# Substitutions in a minibinder designed against GrpE

The target was the nucleotide exchange factor GrpE from Xanthomonadaceae.

Target sequence: MTQPPAAVTPAVVDLAVDAWKLARLFERVVARLDAGEQGRYVNQARFLLRRIDATLEAAGARLVSIEGQVFEPGQAATPLNLADFDADTPLVVAQMLEPIVMGREGVLRMGTMLLQPRPQGASP

Starting minibinder: MEEEVVKKFLVFLVLMLRGDGGSLYKVFKEIDKLTKKELKVIVKLFFFLFNAFLFFDEDEDERRRRRRRRRRRRRRRS

The two are predicted to dock like this:
């Protein structure tokens, strides 16, 4: 009887999620800077995120962010501020706080997120 | 006031590494309160942390591109 390799362990997932949180926090801080100051910092954060993705992909997992998507109750992330809104308010995912961890057979770990009201039709 | 920002950065790191989603939410709310000057200090601290952590960086990429440009220039016309 053969089992698939246990390449993705809880320890690897924990480390990857922690590294992701560091990279995402860095990205959010950089986004608060004036646009002319963001350059190299953005590249550094994206490089770290790419390394995390590559490591997990080799182990059969990936981190998923649904930031910007319309909120739906069946999503694999727990909203922390859902109670702040009326039931009729259309919502989108404002920020991912912890990523969704996807394995080959489905969700390995739920994410956490914050919601906001859907932005009204602003023209570009 | 850089000492105060460094202390905030250290608290942010602890909450981020040991905390759950609620702790991360608190960190994000505290970041929203920071001034641009404080954010610039925080960004530099993260940048040094990431450079010390990462094996590959942009300098190595730039050195490789500079060597490739030098190779193309060795095709001289005379």
């Amino acid at each position: 009887m053969t089992q698939p390799p246990a390449a993705v362990t809880p320890a690897v997932v924990d480390l990857a999620v922690d590294a992701w949180k560091l990279a995402r926090l860095f990205e959010r801080v950089v986004a608060r800077l004036d646009a002319g100051e963001q350059g190299r910092y953005v590249n550094q954060a994206r490089f770290l995120l790419r390394r995390i993705d590559a490591t997990l992909e080799a182990a059969g997992a990936r981190l998923v962010s649904i930031e910007g998507q319309v909120f739906e109750p069946g999503q694999a992330a727990t909203p922390l501020n859902l109670a702040d809104f009326d039931a009729d308010t259309p919502l989108v995912v404002a920020q991912m706080l912890e990523p969704i961890v996807m394995g080959r057979e489905g969700v390995l770990r739920m994410g956490t997120m914050l919601l906001q009201p859907r932005p009204q039709g602003a023209s570009p | 006031m850089e000492e105060e920002v460094v202390k905030k950065f250290l608290v942010f790191l602890v909450l981020m590494l040991r905390g759950d989603g609620g702790s991360l939410y608190k960190v994000f709310k505290e970041i929203d309160k920071l001034t641009k000057k404080e954010l610039k200090v925080i960004v530099k601290l993260f940048f040094f942390l990431f450079n010390a952590f990462l094996f590959f960086d942009e300098d190595e990429d730039e050195r490789r591109r500079r060597r490739r440009r030098r190779r193309r220039r060795r095709r001289r016309r005379s």

Nothing was measured experimentally; all structures and effects on binding were computational predictions.

## p.Ile31Val and p.Phe50Leu

Against the starting design, the initial baseline, p.Ile31Val with p.Phe50Leu likely won on predicted binding. In the binder's second helix, Val31 kept its contact with target Val29 and its backbone hydrogen bond to Arg32, but gave up Leu25. In the third helix, Leu50 retained target Phe26 and Leu48 while losing Leu22 and Gln44. Binder Phe47 newly reached target Phe26, suggesting that smaller side chains let their neighbours settle better. Both substitutions entered the baseline.

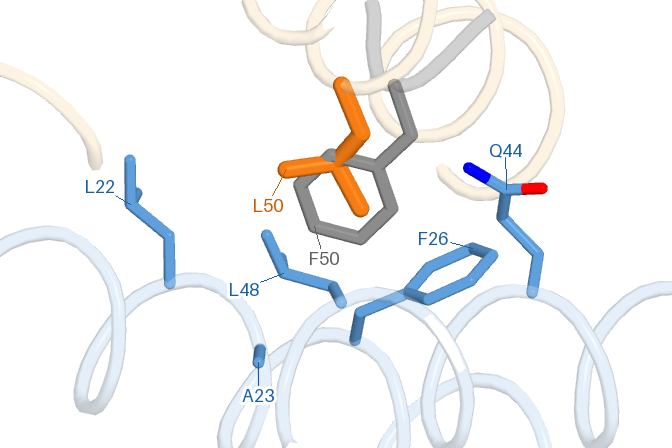
The p.Phe50Leu substitution, old side chain in gray and new in orange, with target Leu22, Phe26, Gln44 and Leu48 in blue. These views use one predicted model apiece and draw its polar contacts as dashes; the description keeps to bonds found in a majority of the models.

## p.Leu39Phe

When p.Leu39Phe was introduced into the baseline, predicted binding declined sharply. Binder Leu39, in the third helix, had rested against target Val29 and Arg32. The variant could not be placed reliably on the target, perhaps because the rigid ring did not fit there, and it was discarded.

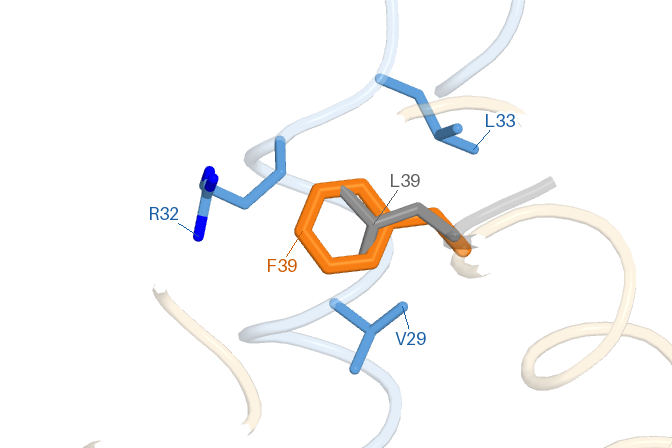
The p.Leu39Phe substitution beside target Val29, Arg32 and Leu33.

## p.Leu13Tyr and p.Phe46Tyr

The variant carrying p.Leu13Tyr and p.Phe46Tyr was predicted to bind less avidly than the baseline. In the binder's first helix, Tyr13 lay against target Leu22, which leucine had only grazed. In the third, Tyr46 hydrogen-bonded to the backbone of target Leu22 and kept Phe26, but lost Leu25. Binder Phe47 also left target Phe26, and binder Asn51 lost its hydrogen bond to target Gln44. These losses may have outweighed the gains, and neither substitution was kept.

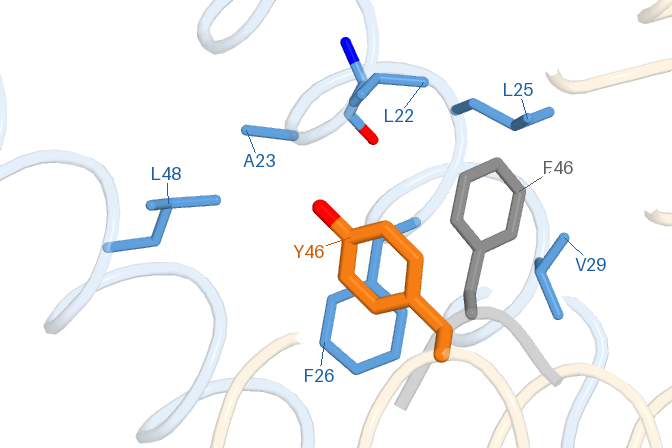
The p.Phe46Tyr substitution among target Leu22, Leu25 and Phe26.

## p.Lys36Leu and p.Leu39Asp

In terms of predicted binding, p.Lys36Leu with p.Leu39Asp was a large step backward from the baseline. In the binder's third helix, Lys36 had formed a salt bridge with target Asp34, which leucine cannot do, while aspartate put a charge where Leu39 had covered target Val29. Either change could have been costly, but no dependable model of the complex emerged. The baseline stood.

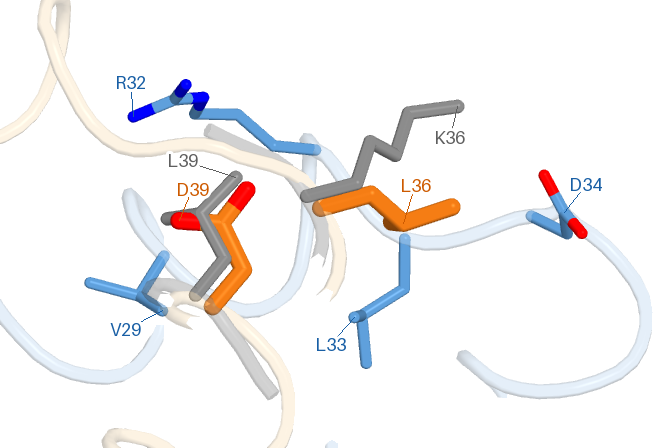
The p.Leu39Asp and p.Lys36Leu substitutions near target Val29, Arg32 and Asp34.

## p.Leu17Arg and p.Phe47Trp

Against the baseline, p.Leu17Arg with p.Phe47Trp likely tied on modelled binding. Binder Arg17, in the first helix, turned a simple contact with target Asp18 into a salt bridge. Binder Trp47 kept target Tyr41 and Gln44 but lost Phe26. The effects may have cancelled, or both may have been small, and the pair was not adopted.

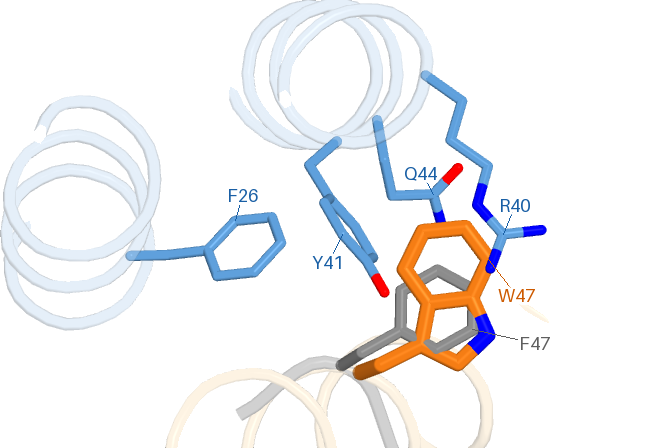
The p.Phe47Trp substitution with target Phe26, Arg40, Tyr41 and Gln44.

## p.Phe46Tyr and p.Asn51Glu

When p.Phe46Tyr and p.Asn51Glu were introduced together, computed binding declined. Binder Tyr46 hydrogen-bonded to the backbone of target Leu22 and Ala23, but again lost Leu25. Further along the third helix, Glu51 made no lasting contact in place of asparagine's hydrogen bond to target Gln44. Binder Val27, Val31 and Phe47 also lost hydrophobic contacts, although Val43 gained target Phe26. Accommodating the hydroxyl may have disturbed the surrounding fit. Both substitutions were dropped.

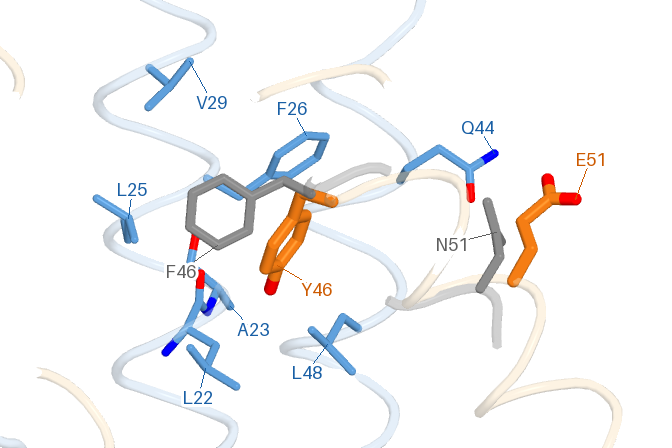
The p.Phe46Tyr and p.Asn51Glu substitutions with target Leu22, Ala23, Phe26 and Gln44.

## p.Gly21Tyr and p.Val43Phe

The variant with p.Gly21Tyr and p.Val43Phe was expected to bind far less avidly than the baseline. Binder Gly21, in the second helix, had skimmed target Leu80, Leu97, Glu98 and Thr112. Binder Val43, in the third, had nestled among target Val29, Val30, Leu33 and Tyr41. An aromatic ring could have crowded either site, but the bound arrangement was too uncertain to say. The variant was set aside.

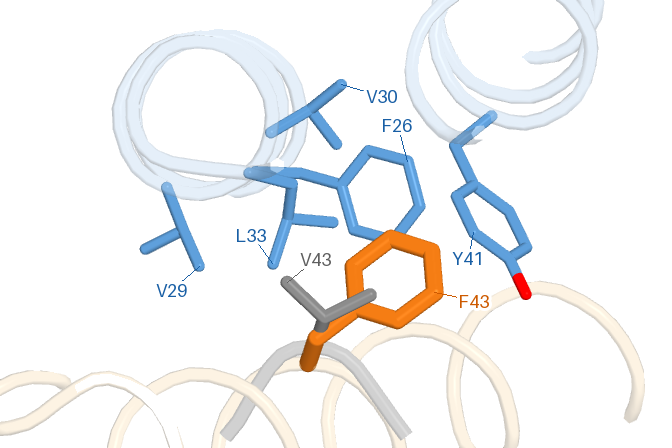
The p.Val43Phe substitution among target Val29, Val30, Leu33 and Tyr41.

## p.Leu24Met

For predicted binding, p.Leu24Met was an improvement over the baseline. This second-helix position touched target Lys21 and Leu97 both before and after, while binder Val43 gained contact with target Phe26. Methionine's flexible, unbranched chain may have fitted the same surface more comfortably. The substitution, made alone and so responsible for the gain, was carried forward.

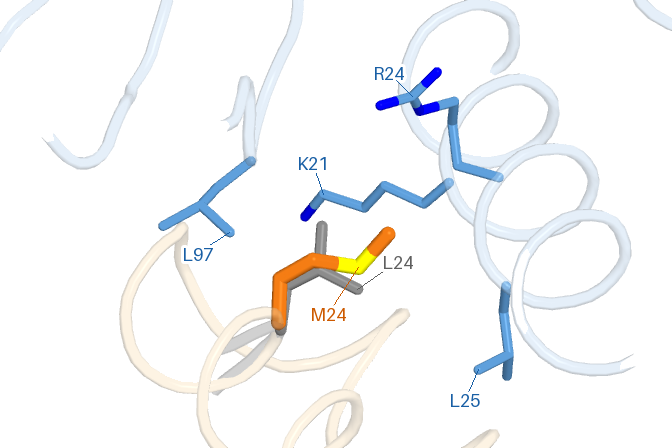
The p.Leu24Met substitution beside target Lys21, Arg24, Leu25 and Leu97.

## p.Leu17Val and p.Asp32Ala

Against the updated baseline, p.Leu17Val with p.Asp32Ala likely lost on predicted binding. Binder position 17 switched from target Asp18 to Leu22. In the second helix, Asp32 had formed a salt bridge with target Arg28 and a backbone hydrogen bond to Arg32, whereas alanine merely brushed Arg32. Losing these polar links was a plausible cause, though the trial did not isolate it. Neither change was retained.

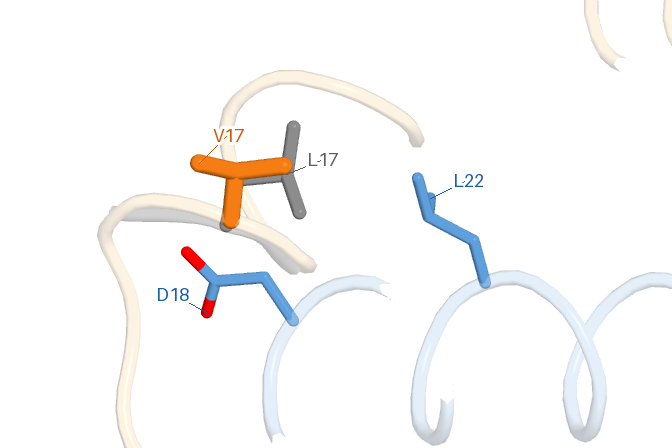
The p.Leu17Val substitution next to target Asp18 and Leu22.

## p.Leu34Met and p.Asp57Ala

When p.Leu34Met and p.Asp57Ala were introduced, predicted binding held steady. Binder loop residue 34 kept its hydrogen bond to target Arg32, as suits an interaction made through the backbone. In the third helix, Ala57 gave up a salt bridge with target Arg51, which therefore seemed dispensable unless methionine compensated. The baseline was unchanged.

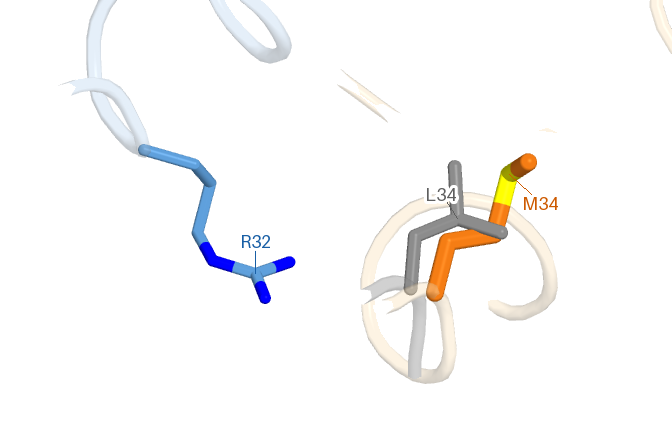
The p.Leu34Met substitution beside target Arg32.

## p.Leu49Val and p.Arg64Ala

The variant with p.Leu49Val and p.Arg64Ala was predicted to bind more avidly than the baseline. Neither third-helix position had engaged the target consistently, and afterwards Val49 only grazed target Leu22. Binder Phe46 gained target Val29 and binder Leu50 regained target Leu22, while binder Met16 and Phe28 lost target Leu25 and Arg24, respectively. These mixed shifts did not clearly explain the gain. Both substitutions joined the baseline.

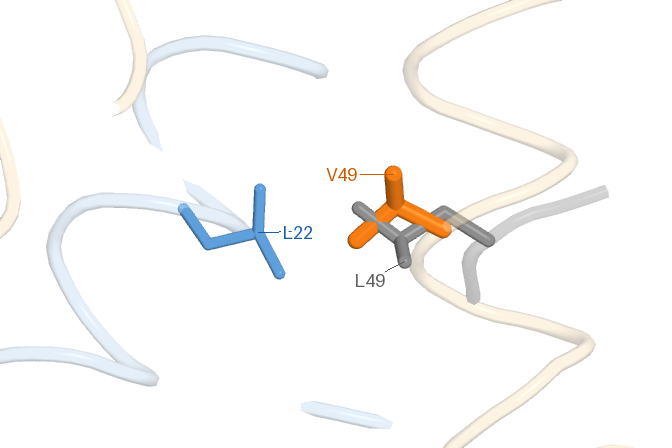
The p.Leu49Val substitution near target Leu22.

## p.Leu54Lys and p.Phe55Met

In modelled binding, p.Leu54Lys with p.Phe55Met was a step backward. In the binder's third helix, Lys54 lost leucine's light contact with target Leu48 and Arg51, and position 55 remained disengaged. Binder Met16 recovered target Leu25, but binder Val31 and Phe46 left target Val29, and binder Phe47 left target Phe26. The harm thus appeared largely indirect, and the pair was rejected.

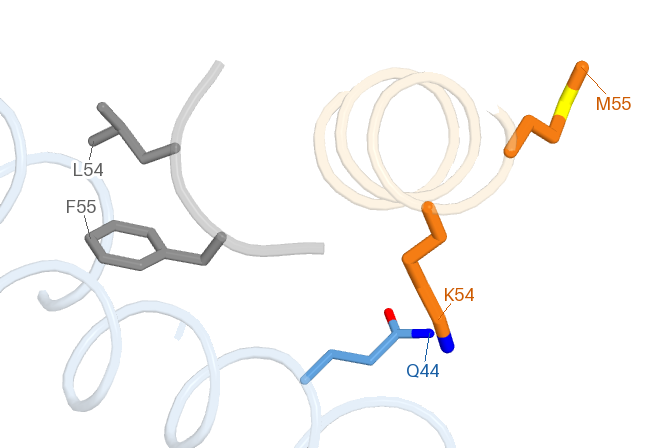
The p.Leu54Lys and p.Phe55Met substitutions with target Gln44, the old binder superimposed on the new pose.

## p.Leu39Gln and p.Phe56Ala

Against the baseline, p.Leu39Gln with p.Phe56Ala likely lost heavily on predicted binding. Binder Gln39 still met target Arg32 but no longer Val29, and binder Met16 lost its backbone hydrogen bond to target Lys21. Third-helix position 56 had no persistent contact in either form. This pointed to the polar glutamine, although an effect of alanine on the binder's fold could not be excluded. Neither was kept.

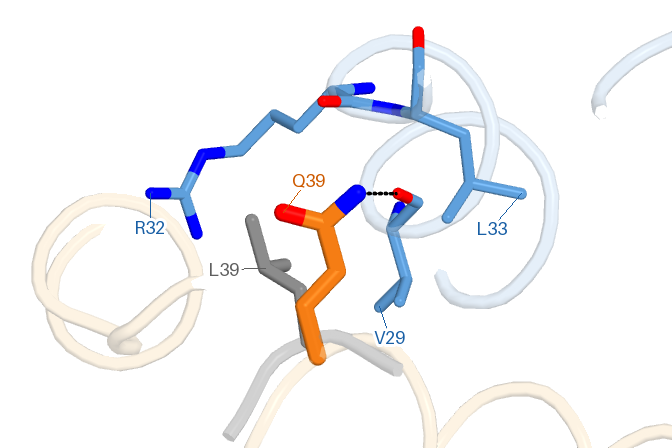
The p.Leu39Gln substitution with target Val29, Arg32 and Leu33.

## p.Met16Leu and p.Phe46Tyr

When p.Met16Leu and p.Phe46Tyr were introduced, expected binding declined. Binder Leu16, in the first helix, preserved methionine's contacts and added target Leu25. Binder Tyr46 again bonded to the backbone of target Leu22, this time keeping Leu25 but losing Val29. Binder Val31 and Leu50 also lost hydrophobic contacts, reinforcing the suspicion that the hydroxyl unsettled nearby packing. The baseline was retained.

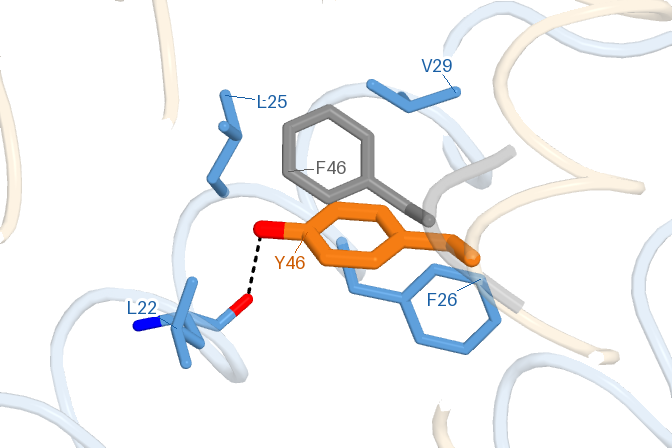
The p.Phe46Tyr substitution beside target Leu22, Leu25, Phe26 and Val29.

## p.Met16Ala and p.Gly22Arg

The variant with p.Met16Ala and p.Gly22Arg was computed to bind more avidly than the baseline. Binder Ala16 gave up side-chain contact with target Lys21 and Leu22 but kept the backbone hydrogen bond to Lys21. In the second helix, Arg22 lay against target Leu80, which glycine had scarcely reached. Binder Leu17 picked up target Leu22 and binder Asn51 bonded to target Gln44, though binder Phe46 and Phe47 shed some contact. Either arginine's reach or the room left by alanine could have helped, and both were carried forward.

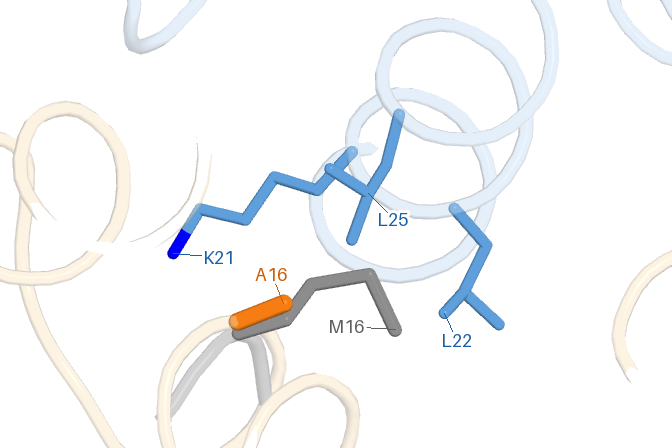
The p.Met16Ala substitution near target Lys21, Leu22 and Leu25.

## p.Ala16Val and p.Val43Ile

In terms of predicted binding, p.Ala16Val with p.Val43Ile was a step backward from the baseline. Binder Val16 restored side-chain contact with target Lys21 and Leu22, and binder Ile43 added target Val30. However, binder Phe28 lost target Gln95 and binder Phe46 lost target Val29, so the added bulk may have displaced its neighbours. The pair was discarded.

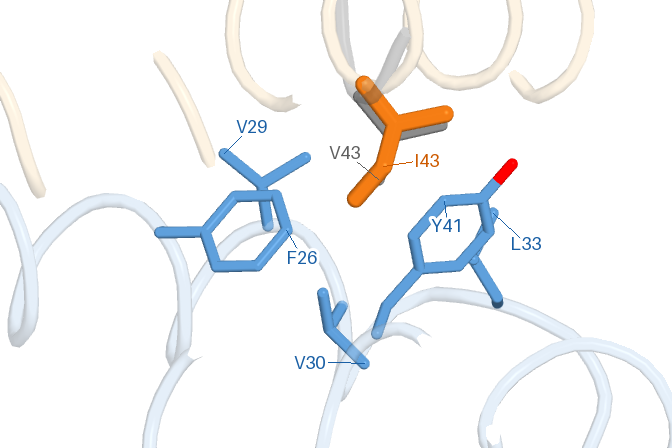
The p.Val43Ile substitution among target Phe26, Val29, Val30, Leu33 and Tyr41.

## The resulting design

The best design combined p.Met16Ala, p.Gly22Arg, p.Leu24Met, p.Ile31Val, p.Leu49Val, p.Phe50Leu and p.Arg64Ala. It was predicted to bind far better than the starting design, with a confidently modelled interface.

Final minibinder: MEEEVVKKFLVFLVLALRGDGRSMYKVFKEVDKLTKKELKVIVKLFFFVLNAFLFFDEDEDERARRRRRRRRRRRRRS

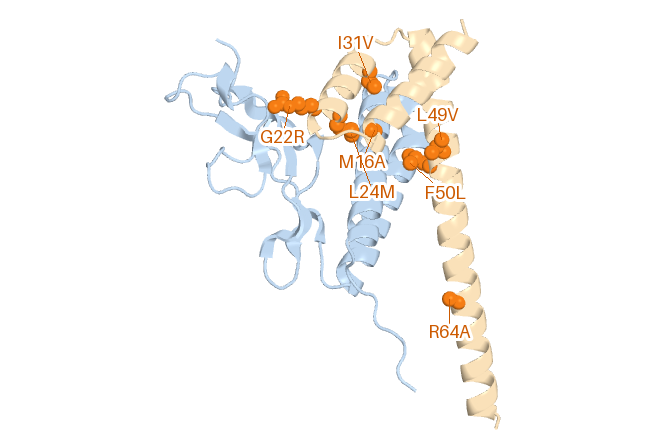
The whole final complex, with the target in pale blue, the binder in pale orange and side chains that differ from the start as orange spheres.

## What the predictions favored

The predictions favored a closely fitted hydrophobic face over target Leu22, Leu25, Phe26 and Val29, supplied by binder Leu17, Val27, Phe28, Val31, Leu39, Ile42, Val43, Phe46, Phe47 and Leu50. Binder Met24, Tyr25 and Phe28 extended it onto the target's strands around Leu97, with methionine preferred to leucine at 24. Around this core, binder Asp32, Lys36 and Lys40 complemented the charges of target Arg28, Asp34 and Glu37, while backbone hydrogen bonds engaged target Lys21, Arg32 and Glu98.

Binder position 39 appeared to need leucine: every replacement, whether aromatic, acidic or polar, accompanied a large predicted loss, though only phenylalanine was tested alone. Paired substitutions suggested keeping binder positions 16, 21 and 43 small and a long side chain at 22, while avoiding tyrosine at 46 and loss of the acid at 32. Overall, the predictions favored preserving the hydrophobic fit over adding bulk or hydrogen bonds within it.